The target is a bacterial GNAT family N-acetyltransferase.

Target sequence: MSSEIQIRPALAGDADVIARFNALLAWETEGLRLEPETVLAGVRTALADPAKGRYFVAEHSGLVVGQLMHTREWSDWRNGDLWWIQSVFVDEPFRGRGVFRALFDHLQALARNDPDVAGLRLYVEHANARAKAVYASLGLRAAHYEVLESVWRNVPTAGASGAGATDSDAGAERLSGRGPGT

Starting minibinder: GDTLDVDQDGEVDVWLRGNAALVFFTSRRAPVWFYADLDDRDRFEFDFEYEDFDGRRHTARLRFRRR

This is the structural model for those sequences.
Amino acid sequence: MSSEIQIRPALAGDADVIARFNALLAWETEGLRLEPETVLAGVRTALADPAKGRYFVAEHSGLVVGQLMHTREWSDWRNGDLWWIQSVFVDEPFRGRGVFRALFDHLQALARNDPDVAGLRLYVEHANARAKAVYASLGLRAAHYEVLESVWRNVPTAGASGAGATDSDAGAERLSGRGPGT
Amino acid sequence: GDTLDVDQDGEVDVWLRGNAALVFFTSRRAPVWFYADLDDRDRFEFDFEYEDFDGRRHTARLRFRRR
């Protein structure tokens, strides 16, 4: 009985779960309220056009339980592409069980076997020491550069739908309407 | 329309972050989610439309209270 994690490229039918994972990722990490229709459209666009990015999903028993995506940056100095890992998310019940490592190993194997790919990159928040340690164990090192940006079209955000309460940065906590009393 | 009590009806998954919530519908067809803020009594209400499995549209009010 191999109930192990299976990694595959995402398909058009994965758009809904990918969009939900992106919403959870933004919510958990930043409290960012992603606008649903914009996110779903962006995911569908990426799934239909590999030039915009490529999603990979992790399956367990036929269910998608994790994901990552990469984009490409052409490097003229290397005459090759750098792949940027983005949109990494693992469903909470599956965390600490090797899902991200399986996703990463799959992507790294693809990259190393492609003669046009010169390396992998990602962003990590300055204060996220745990993530930095994980990435270092995978061979990722700090680059010599800082990222500077001038962004004039911010991520569209959704407004609140309920009676207002004060904002708080307590981190996300899952509550299921399907708990024991469901 | 109906009033749904999240704690009893099992219609949504709620992800709290402080006094704000990200809400996914579990039994509706739309993949849409929404955000709500808890009031000073740790509650929110949200009016929505849904389509039952027969294709009929209904209106409902979702009520949530943090324990």

All structures and effects described here come from computational prediction, and real binding may differ.

The first mutant carried F24T, in the binder's third strand, where Phe24 had rested against the target's helical residues Arg20, Ala23 and Leu24. It was expected to reduce affinity relative to its parent, the starting design. Thr24 reached only Arg20, the binder shifted, and its Val32 left target Pro36. In this parent, the ring may have helped seat the binder.

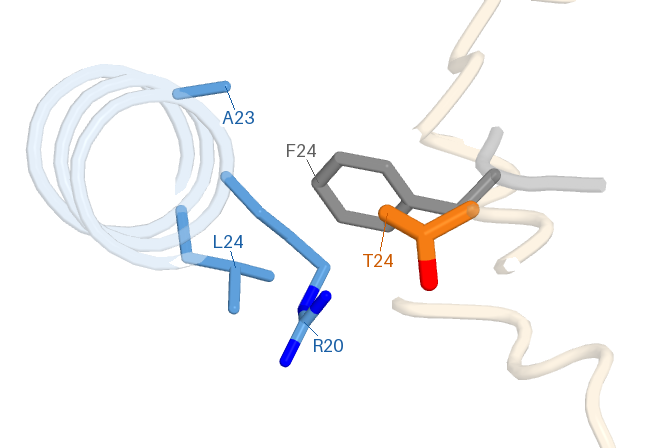
F24T beside target Arg20, Ala23 and Leu24, with the old side chain gray, the new one orange and target residues blue. These views use one predicted model apiece and draw its polar contacts as dashes; some don't hold up in repeat predictions, and the text doesn't count them.

G10Q replaced a loop glycine that grazed target Arg178. Predicted affinity fell. Gln10 found no lasting partner, and the binder moved, separating its second strand from target Arg174 and Leu175. Glycine may allow a backbone turn that glutamine adopts less easily.

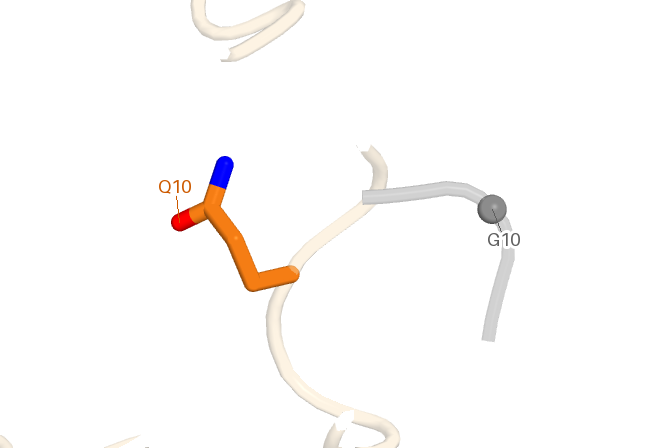
G10Q, with the parent binder superimposed on the new pose.

G10Q was next combined with L16I, A21W and D39Y. Binder Leu16 had hydrogen-bonded backbone to backbone with target Glu173 and lain against Leu175. Gly10 and Ala21 only brushed target Arg178 and Trp27, respectively, and Asp39 had no stable partner. The set was expected to reduce affinity sharply. No reliable binding arrangement emerged, so contacts could not explain the loss.

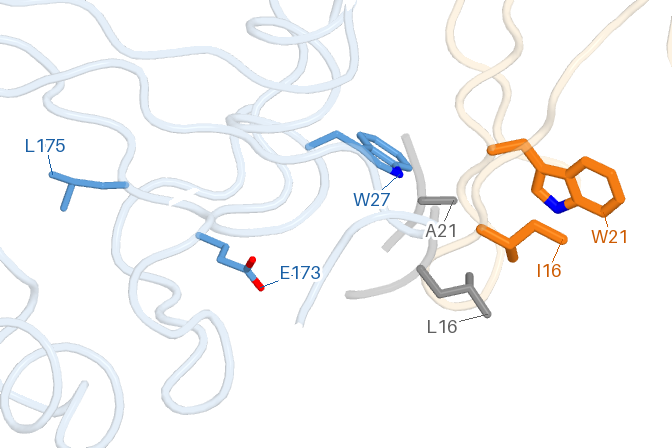
L16I and A21W with target Trp27, Glu173 and Leu175.

Another mutant joined L22K, F34I and L38E. Of these positions, only Leu22 had steadily touched the target, at Ala23, Leu24 and Trp27. A large drop in affinity was predicted, and the binder could not be placed with confidence. Burying a charged lysine in that hydrophobic patch was a plausible cause, though it was never tested alone.

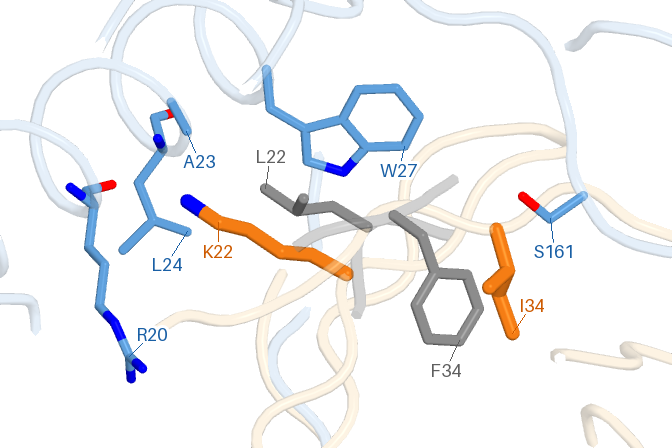
L22K and F34I, overlaid on the parent's pose, with target Arg20, Ala23, Leu24, Trp27 and Ser161.

G10W, W15E and R17N altered the loop glycine and the second strand. Trp15 had contacted target Leu24, Trp27 and Arg174, while Arg17 lay along target Trp27 and Gly31 and hydrogen-bonded to the Glu28 backbone. Together they were expected to reduce affinity. Trp10 made no lasting contact, Asn17 bonded to the backbones of target Trp27 and Ala165, and Glu15 sat close to target Glu28. Repulsion between those glutamates may have contributed, as may a shift that broke strand pairing with target Glu173 and Leu175.

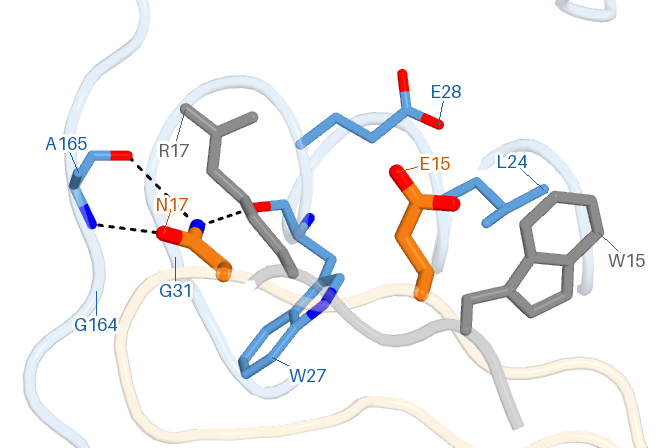
R17N and W15E, with the parent superimposed on the new pose, near target Leu24, Trp27, Glu28 and Ala165.

L16F, R17L, S27N and F46L came next. Leu16 had engaged target Glu173 and Leu175, Arg17 the target's Trp27 region, and Phe46 target Ser161, whereas Ser27 had no regular partner. Expected affinity was reduced. In the displaced binder, Phe16 grazed target Trp27, Leu17 leaned on it, and Asn27 and Leu46 held nothing. Lost hydrogen bonds probably mattered, since the strand pairing came apart and leucine cannot replace arginine's polar tip.

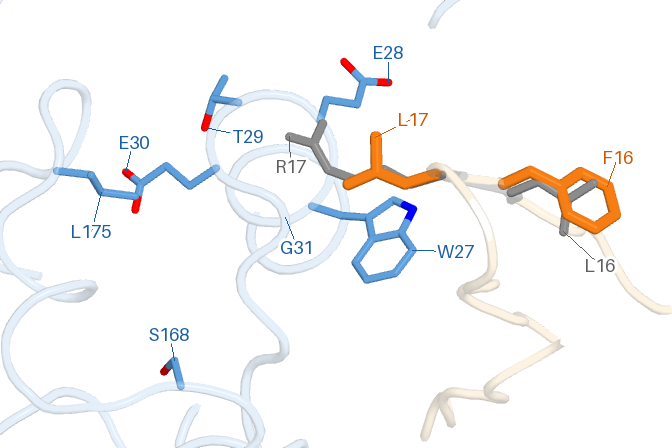
R17L and L16F near target Trp27, Glu28, Gly31 and Leu175.

W15E reappeared with W33F, L38P and D39P. Trp15 had bridged target Leu24 and Arg174, and Trp33, in the fourth strand, had nestled among target Ala19, Ala23, Pro36 and Val39. Loop residues Leu38 and Asp39 lacked steady contacts. This combination was expected to reduce affinity greatly. Without a dependable complex the cause stayed uncertain, although replacing both tryptophans would remove considerable hydrophobic surface.

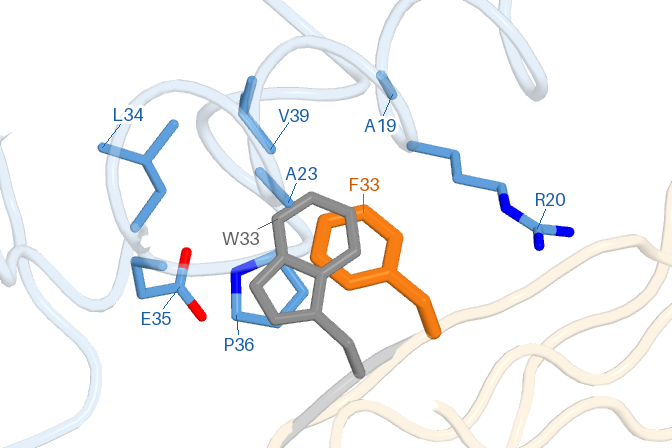
W33F among target Ala19, Ala23, Leu34, Pro36 and Val39.

A20S, P31D and D39P were then introduced together. Ala20 had rested on target Trp27, Pro31 had skimmed target Arg20, and Asp39 had no consistent partner. The mutant was expected to enhance affinity and became the parent. Ser20 kept the Trp27 contact and hydrogen-bonded to target Arg33, Asp31 formed a salt bridge with Arg20, and Pro39 stayed off the interface. Binder Leu4 and Gly10 also gained contacts along the target's C-terminal stretch, though Val32 left target Pro36. Polar partners for the arginines probably helped, but no mutation could be credited individually.

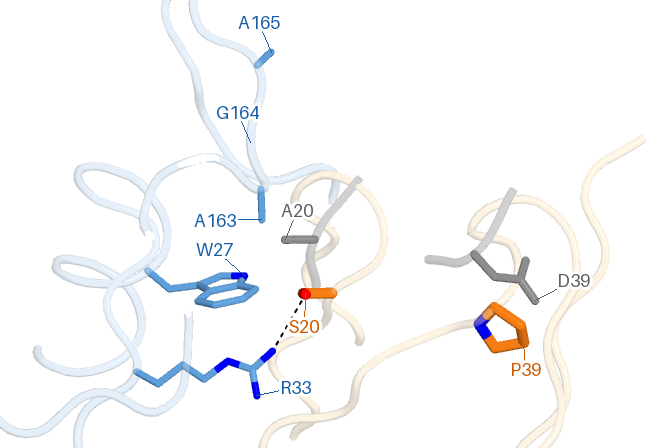
A20S and D39P near target Trp27, Arg33 and Ala163 to Ala165.

This parent received D5P, V12A and R17Q. Asp5 had lightly touched target Arg178, Val12 had paired with the backbone of target Gly177, and Arg17 had bonded to the backbones of target Trp27 and Glu28. The prediction was for reduced affinity. Gln17 held only Trp27, Pro5 and Ala12 had no firm contacts, and Leu4 detached as the binder moved. Proline and alanine suit strands poorly compared with valine, so the sheet may have loosened.

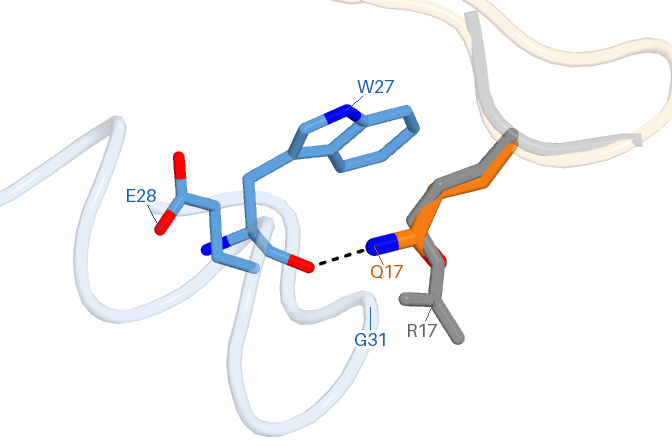
R17Q, with the parent superimposed on the new pose, beside target Trp27, Glu28 and Gly31.

E11Q, R17H and A21F changed a glutamate salt-bridged to target Arg178, the arginine lying across target Trp27, and an alanine just within reach of that tryptophan. Affinity was expected to fall steeply. No trustworthy pose was found, leaving lost charges and crowding by phenylalanine as guesses.

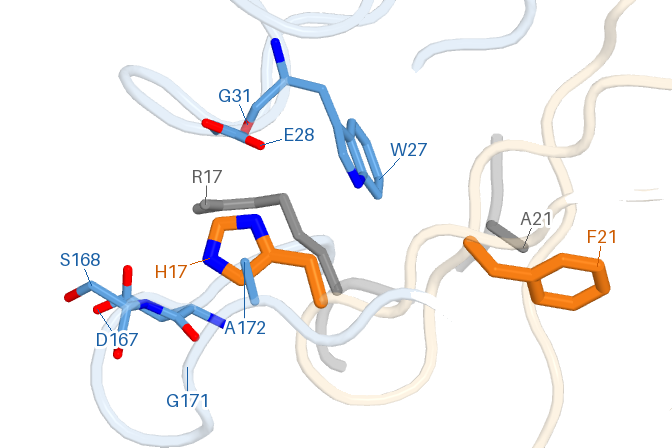
R17H and A21F near target Trp27, Glu28, Gly31 and Ala172.

L4A, A36Y and F44Y followed. Leu4, in the first strand, had covered target Leu175 to Gly177, Phe44 had also met Leu175, and Ala36 had brushed target Arg33. These mutations were expected to reduce affinity. Tyr36 reached target Ser161 and Gly162, but Ala4 kept only Ser176, Tyr44 disengaged, and binder Arg41 and Arg66 lost their salt bridges to target Glu173. The losses along the target strand probably outweighed the gains.

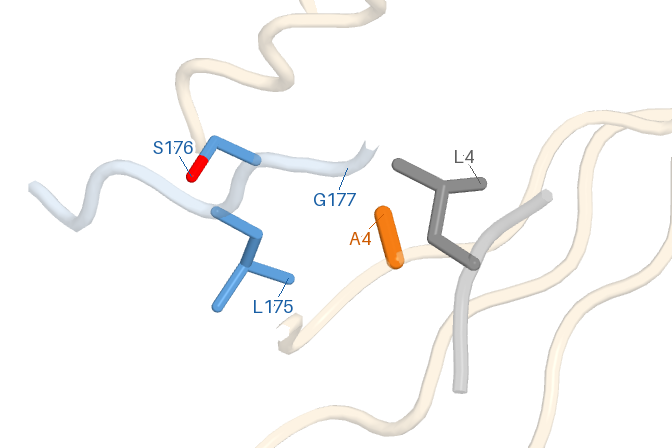
L4A beside target Leu175, Ser176 and Gly177.

F24W enlarged the ring that, in this parent, touched target Arg20 and Leu24. Modelled affinity declined. Trp24 contacted only Arg20, and binder Tyr35 lost its packing against target Leu34, suggesting that the extra bulk fitted this helix face poorly.

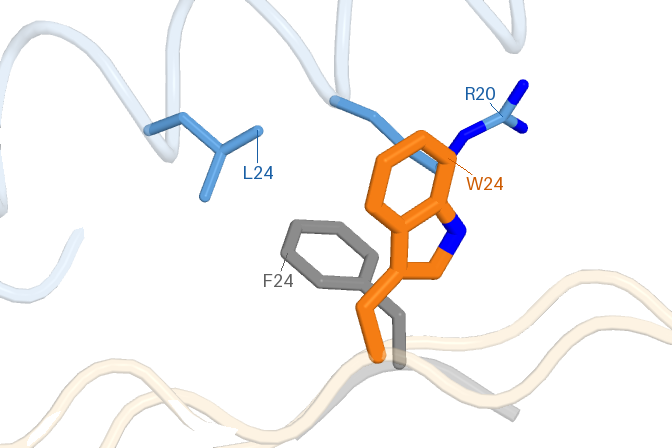
F24W with target Arg20 and Leu24.

A21L lengthened a third-strand residue that only grazed target Trp27. It was expected to reduce affinity. Leu21 made no better contact, and binder Phe44 parted from target Leu175. The local contacts offered no clear explanation, although the binder's own packing may have been disturbed.

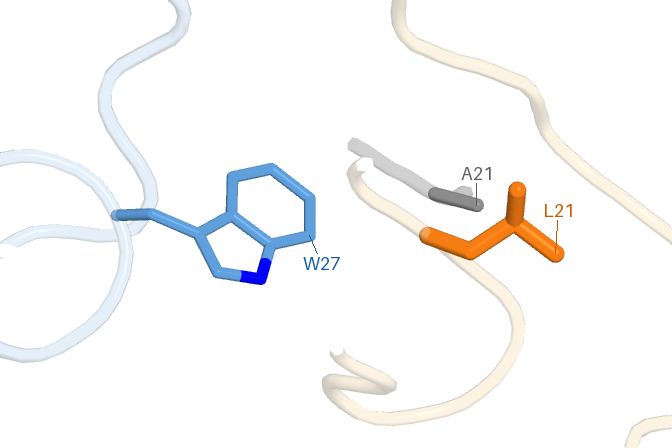
A21L next to target Trp27.

D7E, D9N and D37H each replaced an aspartate. Asp7 had skimmed target Pro180, Asp9 had bonded to the backbone of target Gly181, and Asp37 had formed a salt bridge with target Arg33. Lower affinity was predicted. Glu7 and Asn9 behaved like their predecessors, but His37 lost Arg33, and binder Gly10 lost its bond to target Thr182. The missing salt bridge seemed the likeliest cause, though it was not isolated.

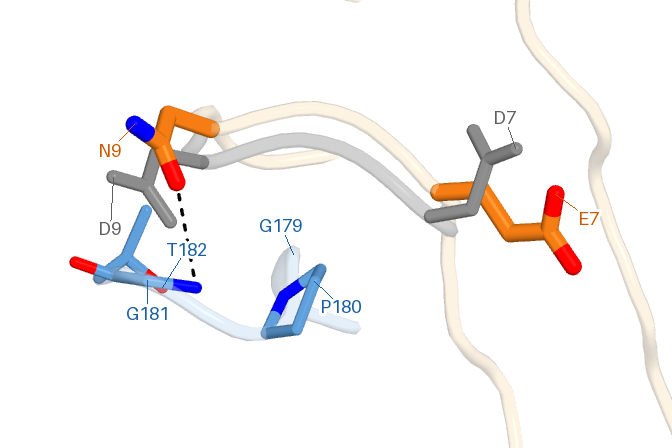
D9N and D7E along target Gly179 to Thr182.

F24T was tried again, now in the parent carrying Ser20, Asp31 and Pro39, where Phe24 touched target Arg20 and Leu24. Here it was expected to enhance affinity, and it was carried forward. Thr24 retained both neighbors. Binder Asp13, Thr26 and Trp33 gained packing against target Ser176, Arg20 and Leu34, respectively, while Tyr35 stopped packing against Leu34. The contacts acquired since the start may have steadied the binder enough for a smaller residue to fit well, which shows why a mutation has to be judged in its own background.

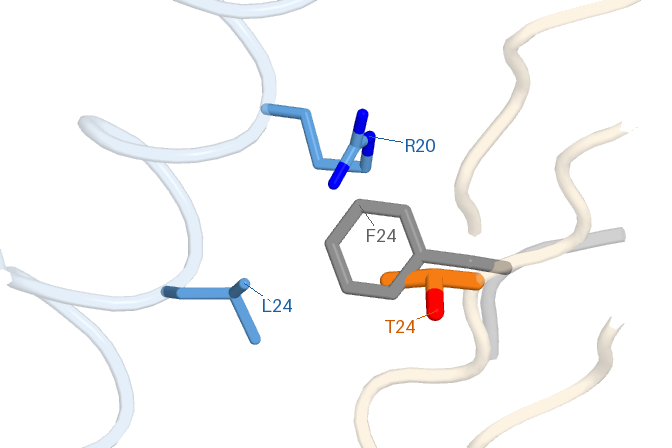
F24T with target Arg20 and Leu24.

D5E, T26V, R28D and D42N were added to that parent. Only Thr26 had a steady contact, with target Arg20. Enhanced affinity was predicted, and this mutant became the parent. Val26 still lay against Arg20, and the other new residues stayed off the interface, so the contacts did not explain the gain. Valine's preference for strands or the altered surface charge may have contributed.

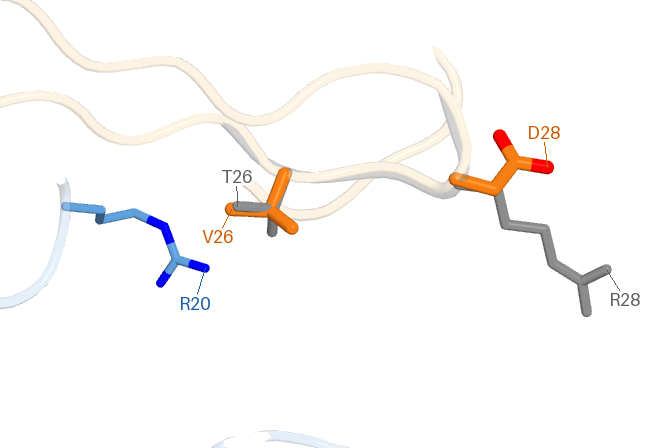
T26V and R28D with target Arg20.

E5A, R17W, L22M and D37P were then combined. Glu5 had no stable partner, Arg17 had bonded to the backbones of target Trp27, Glu28 and Thr166, Leu22 had covered the target's Ala23, Leu24 and Trp27, and Asp37 had paired with target Arg33. The mutant was expected to reduce affinity severely. Trp17 and Met22 now lay by target Pro36, having left Trp27, while Ala5 grazed target Arg178 and Pro37 held nothing. Replacing several anchors at once probably undid the original fit.

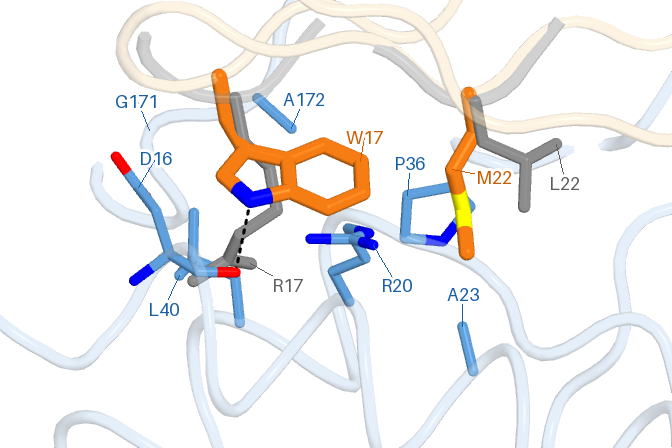
R17W and L22M, with the parent superimposed on the new pose, near target Arg20, Ala23, Pro36, Leu40 and Ala172.

The best design carried D5E, A20S, F24T, T26V, R28D, P31D, D39P and D42N, which together were expected to enhance affinity greatly over the start. Its interface was predicted with confidence.

Final minibinder: GDTLEVDQDGEVDVWLRGNSALVTFVSDRADVWFYADLPDRNRFEFDFEYEDFDGRRHTARLRFRRR

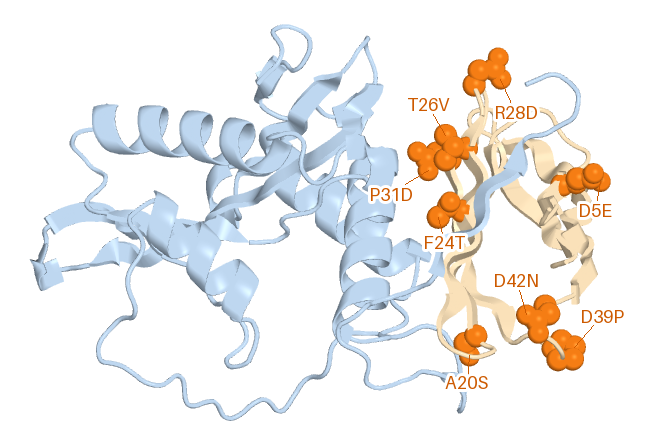
The final complex, with the target pale blue, the binder pale orange and side chains that differ from the start as orange spheres.

The predictions favored a binder that gripped both the target's C-terminal strand and its helical face. Along the strand, binder Val12, Val14 and Leu16 supplied backbone pairing, extended by Gly10, while hydrophobic Leu4, Phe44 and Phe64 gathered around target Leu175. Acidic Glu11 and Asp13 matched target Arg178 and Arg174, and basic Arg41 and Arg66 matched target Glu173.

On the helical face, the predictions favored large hydrophobic side chains at binder Trp15, Leu22 and Trp33, aromatic Tyr35 against target Trp27, and Arg17 bonding to the nearby backbone. Target Arg20 was met by acidic Asp31, and target Arg33 by Asp37 and small, polar Ser20. Threonine was preferred at binder position 24 only after A20S, P31D and D39P were present. Mutants that replaced binder Gly10, Arg17 or Asp37, enlarged Ala21, or put charge at positions 15 or 22 all had lower predicted affinity, making these the changes to avoid, though most were tested only in combination.